The surface we are looking at belongs to a HutD family protein from Fluviicola. It is a patch of strands and loops where hydrophobic side chains lie among many acidic ones, and a nanobody covers it with its three CDR loops and a little of its framework. Every structure and outcome here is computed, and none has been checked by experiment.

Target sequence: MKILTEADFRSSTWSGGTTTQLIISPEGASLEERNFDWRISTAVVKTEVSDFTVFHGYERILIPLKGKLEMEHRTPNGVIRQDVSEFELARFSGEWSTKGKGKITDFNIFFKPVYHPKLHISHFSGETEVVLPETTDMVFLESGSCTAGIRFIHAPALLLIEDSEKVQLACSKDSRIISIELDLVD

Starting nanobody: EVQLVESGGGLVQAGGSLRLFCAASGFTVSKYYMAWLRQAPGKRREWVALIYHSGRTRYAKSVKDRFTISRDNAKNTVSLQMNSLKPEDTAIYFCAKFRRYDILSADSWGQGTQVTVSS

The two are predicted to dock like this:
Amino acid sequence: MKILTEADFRSSTWSGGTTTQLIISPEGASLEERNFDWRISTAVVKTEVSDFTVFHGYERILIPLKGKLEMEHRTPNGVIRQDVSEFELARFSGEWSTKGKGKITDFNIFFKPVYHPKLHISHFSGETEVVLPETTDMVFLESGSCTAGIRFIHAPALLLIEDSEKVQLACSKDSRIISIELDLVD
Amino acid sequence: EVQLVESGGGLVQAGGSLRLFCAASGFTVSKYYMAWLRQAPGKRREWVALIYHSGRTRYAKSVKDRFTISRDNAKNTVSLQMNSLKPEDTAIYFCAKFRRYDILSADSWGQGTQVTVSS
């Protein structure tokens, strides 16, 4: 298991907020060159209204970590409204022209259509031991702390599962994780 | 040392069948995500079939219902049964090993085996 922490993340500040890249694949790819297969990030959006950048050939999953988001998607089949509350999952096309309303902190996955990511959000009100399912490929520790064996991990952190290893986490009270299965479309 | 050796390629007529084999050494195939990928002349390498460590499988749309990926844990091998072959299946076929969190970004590759499908 590999653990990425803030020292491994890449942050950038822009006029509307801050974006933090947690991981991009393949290694050496960049958002600007649009040559990645998938990318995971968080962002703090400080503007009330946002026009989302269009990413042709990509799909998106967005989860508000703080605040809620009202979205309007202009699609080839008409206009779709999608409202998403804290810790709710929104899946939509990166090709759509999307306008967002709300100052939020969010978690994002961009991915090519060959992928079918599945996400599960867990909040632990008390100290909890979790055995990760065999289908979990990554875990984002969004808040709190956990231990994996002798390794102590503080949020924010991204846990990368490399092989068939069983992973058990001992999570602190009031911790939250996002479990990620990076699946393929069948 | 991790090694993947593909075999079973050759020339076959359209509508025919072929079985590819991947012999692995230096690791246990059942512990990783394993896949077959292919590269046609002048094309980018594309995934064909994937077998998860659990034994669950996935197929690219272009080969679904024609190709079957399987593994033999006793022989530490991965196989690709290819049926109803078409000229567009002509490519070099590669066996690949993936880290669980980064599927389709190969950790290790074989040298490949040529499959040629004549019309």

Numbering runs sequentially along each chain, without an antibody scheme. Each variant makes one edit to the current lead, the best nanobody so far.

## Variant 1: Tyr33Asp

We begin in CDR1 with Tyr33Asp, which is predicted to bind far more weakly than the start. The tyrosine hydrogen-bonds to the target's Asp137; with aspartate, no reliable binding pose emerges. The edit probably trades that bond for repulsion between two acids.

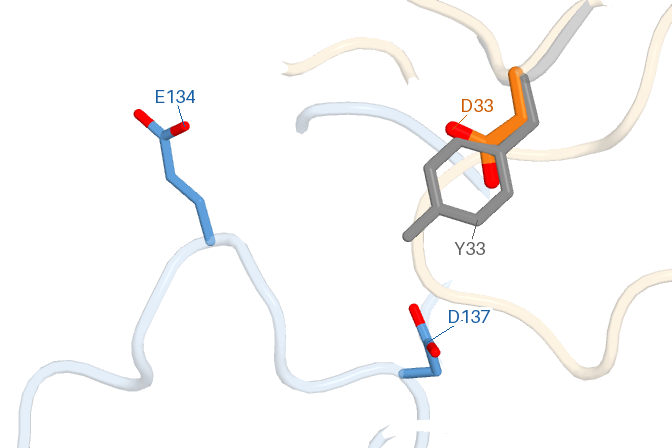
Tyr33Asp overlaid on the earlier pose, with the old side chain gray, the new one orange, and target Glu134 and Asp137 blue. In every panel, a dashed line is a polar contact in that particular model; a bond that most other predictions lack is treated as absent in the text.

## Variant 2: Ser105Gly

Ser105Gly, in CDR3, outperforms the start in silico and becomes the current lead. Serine only grazes the target's Ser25 and Pro26, and glycine makes no lasting contact. The contacts don't explain the gain, though glycine's flexibility may help the loop settle.

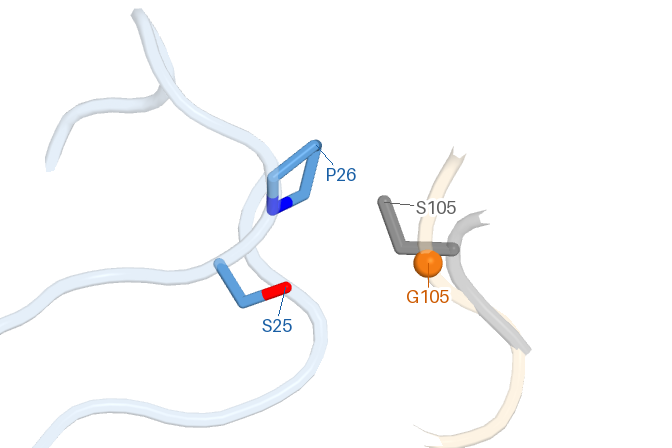
Ser105Gly beside target Ser25 and Pro26.

## Variant 3: Lys31Asp

For Lys31Asp, the predicted effect is strongly negative. This CDR1 lysine makes a backbone-to-backbone hydrogen bond with the target's Ser164, and the variant cannot be placed with confidence. Aspartate has the same backbone, so we suspect its charge, close to the target's Asp163.

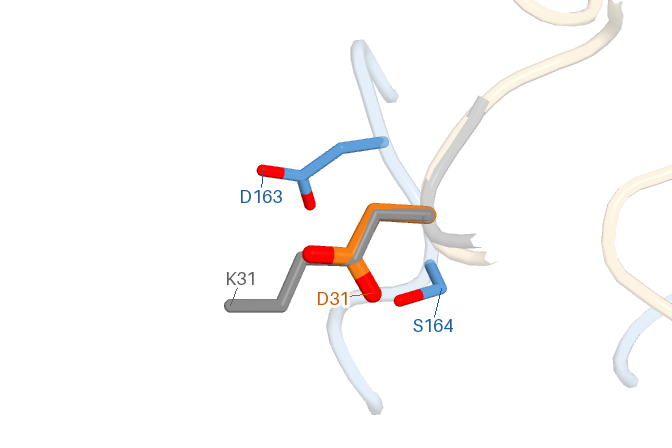
Lys31Asp overlaid on the earlier pose, near target Asp163 and Ser164.

## Variant 4: Ile103Leu

Ile103Leu is predicted to destabilize the complex severely. In CDR3, isoleucine rests against the target's Leu182 and Leu184 and makes a backbone hydrogen bond to its Tyr115. Leucine is just as large and similarly hydrophobic, yet gives no dependable pose, suggesting that it matters where the side chain branches.

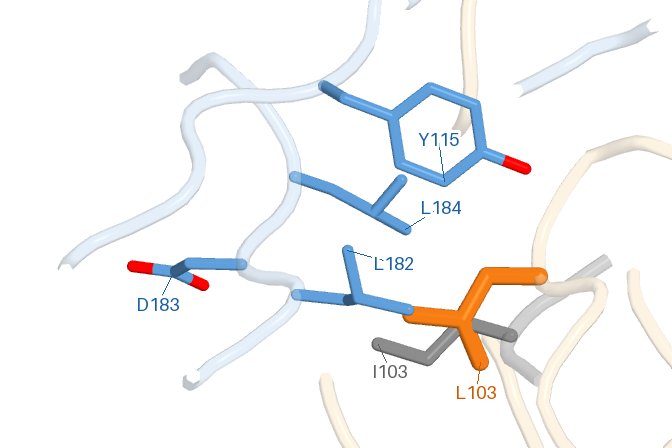
Ile103Leu among target Tyr115, Leu182, Asp183 and Leu184.

## Variant 5: Leu104Asn

One residue along, Leu104Asn underperforms badly in silico. Leucine covers the target's Val114 and Leu184, whereas asparagine leaves the binding mode uncertain. A polar amide is likely a poor partner for these greasy side chains.

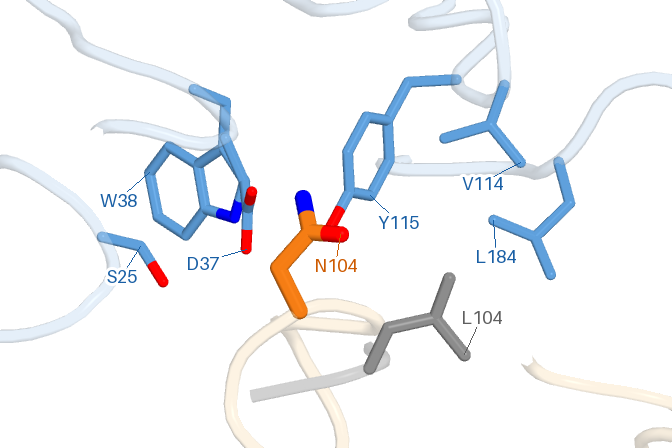
Leu104Asn overlaid on the earlier pose, with target residues including Val114, Tyr115 and Leu184.

## Variant 6: Arg100Gln

With Arg100Gln, the nanobody is predicted to bind much more weakly. Consider what this CDR3 arginine does on the target: it forms a salt bridge with Asp137, hydrogen-bonds to the backbone of Pro133, Glu134, Thr136, Asp163 and Glu165, and lies against Ile161 and Glu162. Glutamine yields no convincing complex, presumably because a shorter, neutral side chain cannot sustain that network.

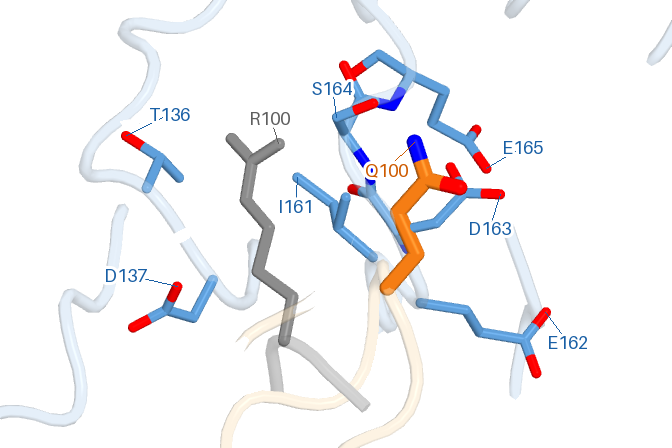
Arg100Gln overlaid on the earlier pose, near target Thr136, Asp137 and Ile161 through Glu165.

## Variant 7: Tyr101Phe

Tyr101Phe has a large negative predicted effect. The CDR3 tyrosine nestles against the target's Ile23, Met138, Leu160 and Glu162, and pairs backbones with its Ile161. Phenylalanine lacks only the hydroxyl, yet the pose becomes unreliable. No hydrogen bond is seen for that hydroxyl, so the contacts leave this unexplained.

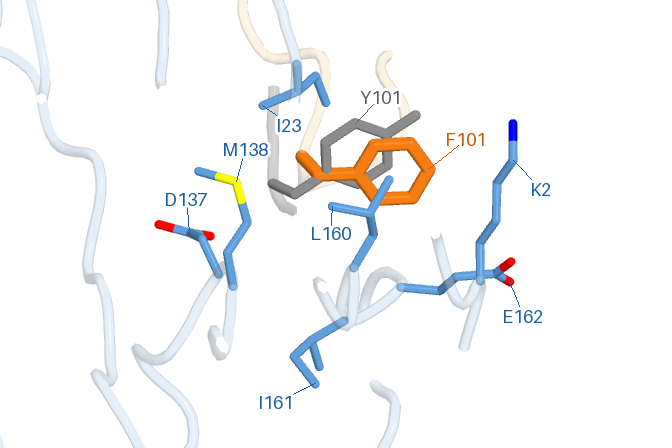
Tyr101Phe with target residues including Ile23, Met138, Leu160 and Glu162.

## Variant 8: Tyr101Met

At the same position, Tyr101Met greatly underperforms the current lead in silico. No trustworthy pose remains in place of tyrosine's packing around the target's Met138 and Leu160. A flexible hydrophobic chain is apparently no substitute for the whole tyrosine.

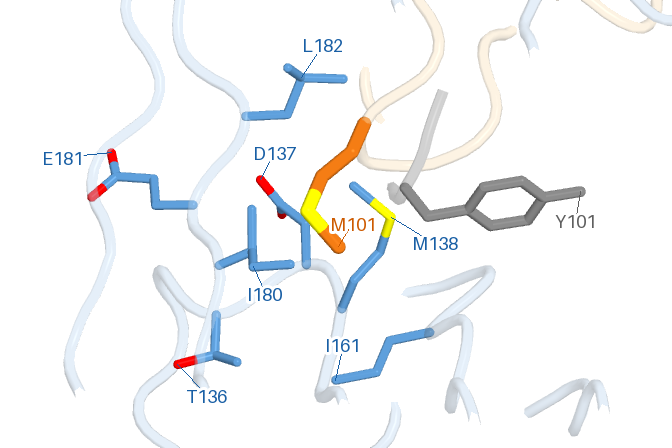
Tyr101Met overlaid on the earlier pose, with target residues including Met138, Ile161 and Leu182.

## Variant 9: Leu50Ala

Over in CDR2, Leu50Ala is predicted to destabilize the complex sharply. Leucine leans on the target's Leu184, and the alanine variant finds no clear placement. A methyl group is probably too short to maintain that packing.

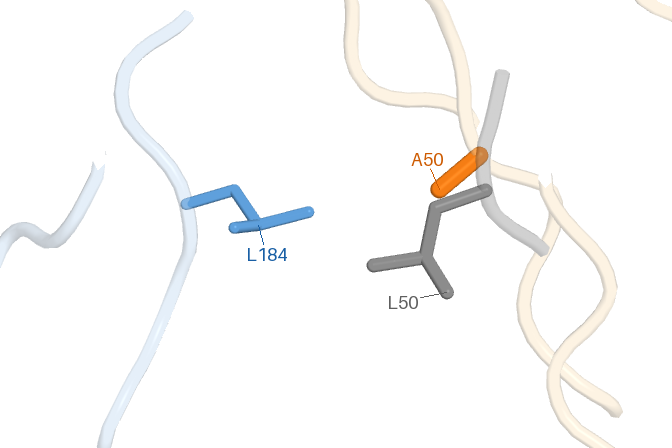
Leu50Ala next to target Leu184.

## Variant 10: Leu104Gly

Back in CDR3, Leu104Gly is predicted to bind more weakly. Packing against the target's Val114 and Leu184 gives way to glancing contact with its Asp37 and Tyr115. Elsewhere, the nanobody's His53 gains a hydrogen bond to the backbone of target Glu134, and its Arg100 settles against target Asp163, but these apparently don't compensate. Glycine costs less than asparagine, perhaps because it puts no polar side chain on the hydrophobic patch.

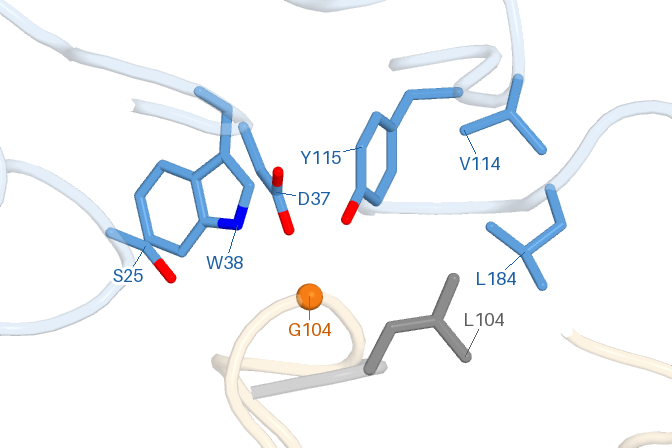
Leu104Gly with target residues including Asp37, Val114, Tyr115 and Leu184.

## Variant 11: Lys31Tyr

Lys31Tyr underperforms in silico. Tyrosine keeps the backbone bond to the target's Ser164 and adds packing there. However, the nanobody's Arg58 loses its packing against target Asp186, as does its Arg100 against target Glu134 and Asp137. Those losses may contribute, and so may removing a positive charge near an acidic loop.

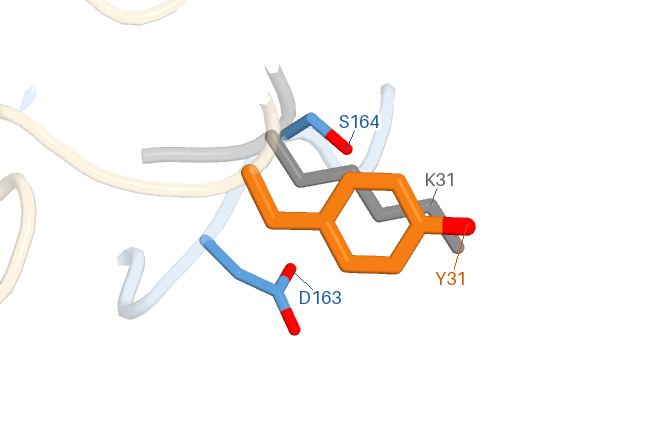
Lys31Tyr beside target Asp163 and Ser164.

## Variant 12: Tyr52Lys

Tyr52Lys, in CDR2, is predicted to bind more tightly and joins Ser105Gly in the current lead. Tyrosine hydrogen-bonds to the target's Asp183; lysine forms salt bridges with both that residue and Glu181. The nanobody's Arg56 gives up its own bridge to Asp183, while its Tyr59 gains a backbone hydrogen bond to target Asp186. A positive charge seems to suit this pair of acids better than a neutral hydroxyl does.

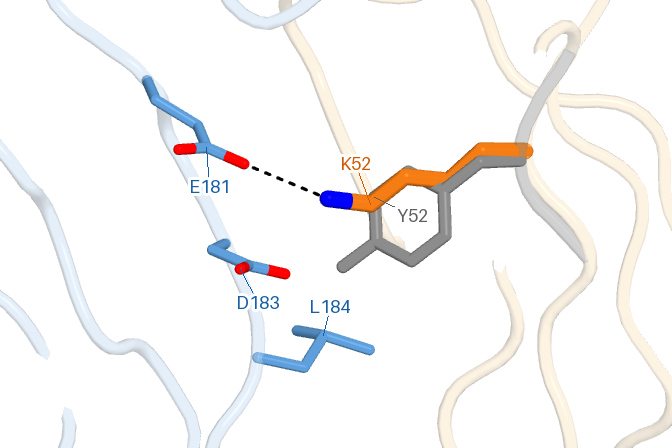
Tyr52Lys with target Glu181, Asp183 and Leu184.

## Variant 13: Lys31Asp

Lys31Asp returns on the updated lead, and the predicted effect is again strongly negative. Where lysine shares a backbone bond with the target's Ser164, aspartate gives no credible pose. Reversing this charge costs more than removing it with tyrosine, which fits an electrostatic explanation.

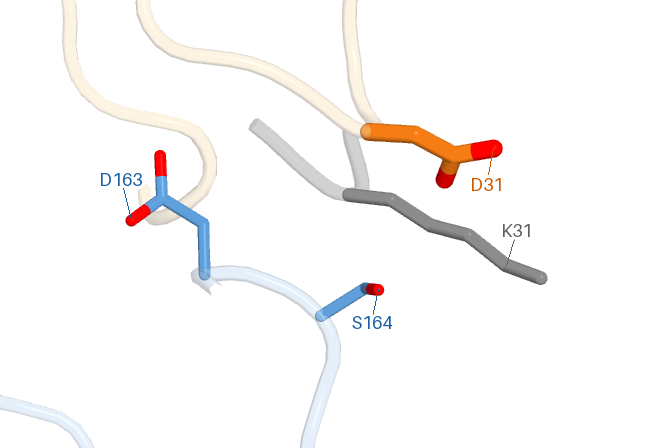
Lys31Asp near target Asp163 and Ser164.

## Variant 14: Asp107Ala

Asp107Ala is predicted to stabilize the complex, so the current lead takes it on. Neither side chain at this CDR3 position holds a contact with the target, leaving us no direct explanation. Shedding a negative charge may help against an acidic surface, or the loop's preferred shape may change.

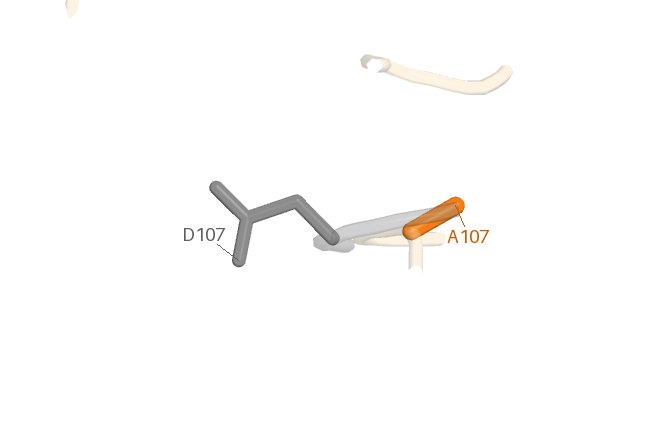
Asp107Ala, with no target residue close enough to draw.

## Variant 15: Leu50Phe

Leu50Phe underperforms by a wide margin in silico. Like leucine, phenylalanine touches the target's Leu184, and the nanobody's His53 and Arg58 even gain hydrogen bonds to the target backbone at Glu134 and Leu184, respectively. The contacts don't account for the drop. Taken with alanine, it suggests a space suited to leucine's size and shape.

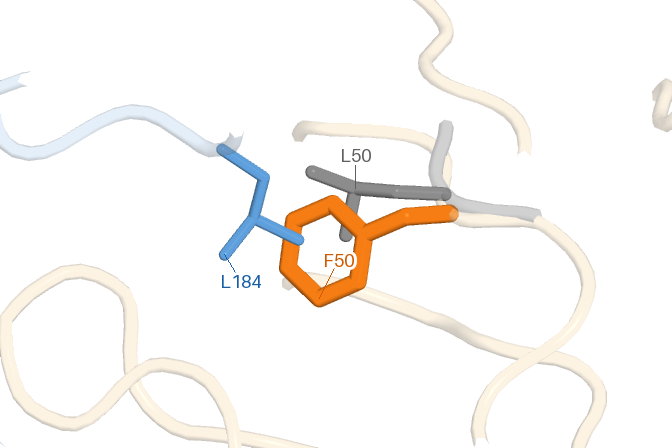
Leu50Phe next to target Leu184.

## Variant 16: Arg99Asn

Arg99Asn is predicted to bind far more weakly. In the current lead, this CDR3 arginine lies along the target's Glu162 and forms a salt bridge with it. Asparagine produces no well-defined complex, plausibly for want of both reach and charge.

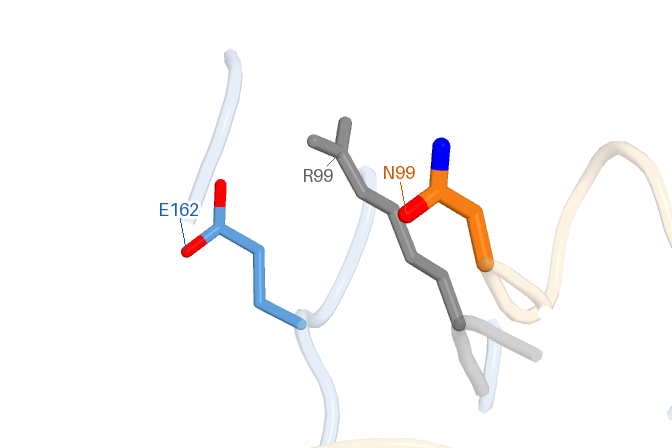
Arg99Asn beside target Glu162.

## Variant 17: Tyr101Leu

Tyr101Leu is predicted to destabilize the complex greatly. Tyrosine's fit against the target's Ile23, Met138, Leu160 and Glu162 gives way to an uncertain pose. As with phenylalanine and methionine, hydrophobicity alone seems insufficient.

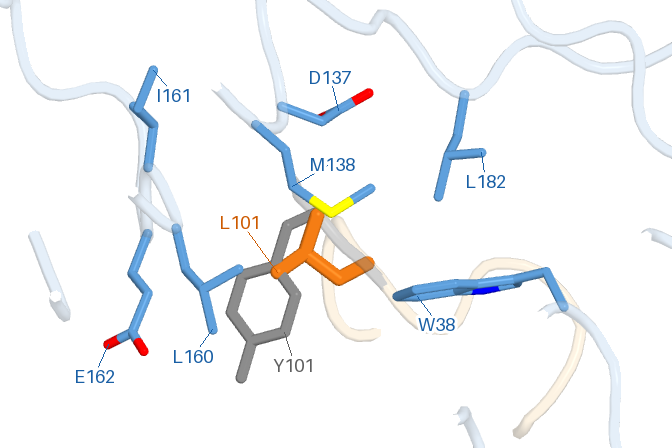
Tyr101Leu with target residues including Met138, Leu160, Ile161 and Glu162.

## Variant 18: Ser30Asn

For Ser30Asn, in CDR1, the predicted effect is about neutral, and the current lead keeps serine. Both side chains merely brush the target's Ser164, so there is probably little to gain or lose.

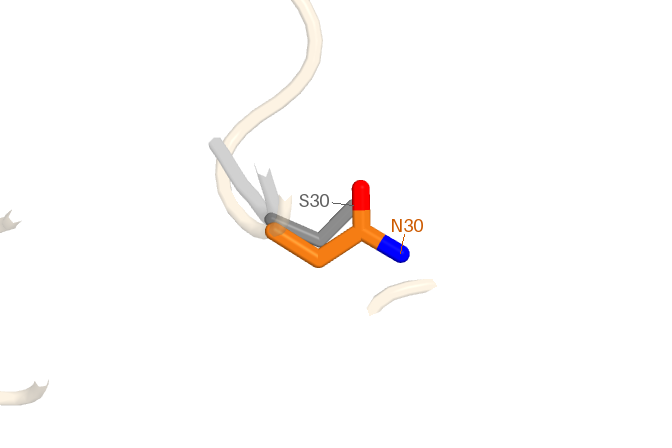
Ser30Asn, with no target residue near enough to be shown.

## What this target asks of a binder

The best design of the series is Tyr52Lys/Ser105Gly/Asp107Ala. It far outperforms the start in silico, and its interface is predicted with confidence.

Its sequence: EVQLVESGGGLVQAGGSLRLFCAASGFTVSKYYMAWLRQAPGKRREWVALIKHSGRTRYAKSVKDRFTISRDNAKNTVSLQMNSLKPEDTAIYFCAKFRRYDILGAASWGQGTQVTVSS

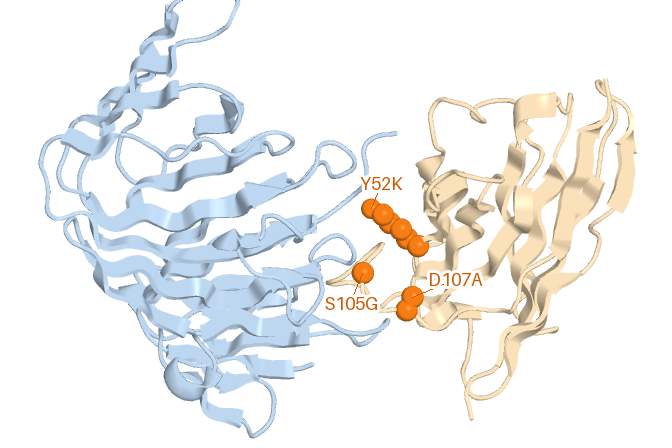
The whole final complex, with the target pale blue, the nanobody pale orange, and Tyr52Lys/Ser105Gly/Asp107Ala as orange spheres.

So what do the predictions favor? First, long, positively charged side chains facing the target's acids. The nanobody's Arg99 and Arg100 pair with target Glu162 and Asp137, respectively, while its Lys52, Arg56 and Arg58 share target Glu181, Asp183 and Asp186. In CDR1, the predictions prefer lysine at 31 and a hydrogen-bonding tyrosine at 33.

Second, they favor closely fitted packing. The nanobody's Leu50, Ile103 and Leu104, with framework Trp47, gather around target Leu184, and its Tyr101 beats every replacement tried against the patch around target Met138. The accepted CDR3 edits, Gly105 and Ala107, are small residues that make no lasting contact.

By these predictions, we should avoid acids at nanobody positions 31 and 33, shorter neutral residues at 99 and 100, and even conservative swaps at 101 and 103. Position 50 tolerates neither alanine nor phenylalanine, and 104 neither asparagine nor glycine. Judge charge locally, though: the nanobody's Asp102, never edited here, hydrogen-bonds to the target's Ser25 and Trp38 in both the starting and the best design.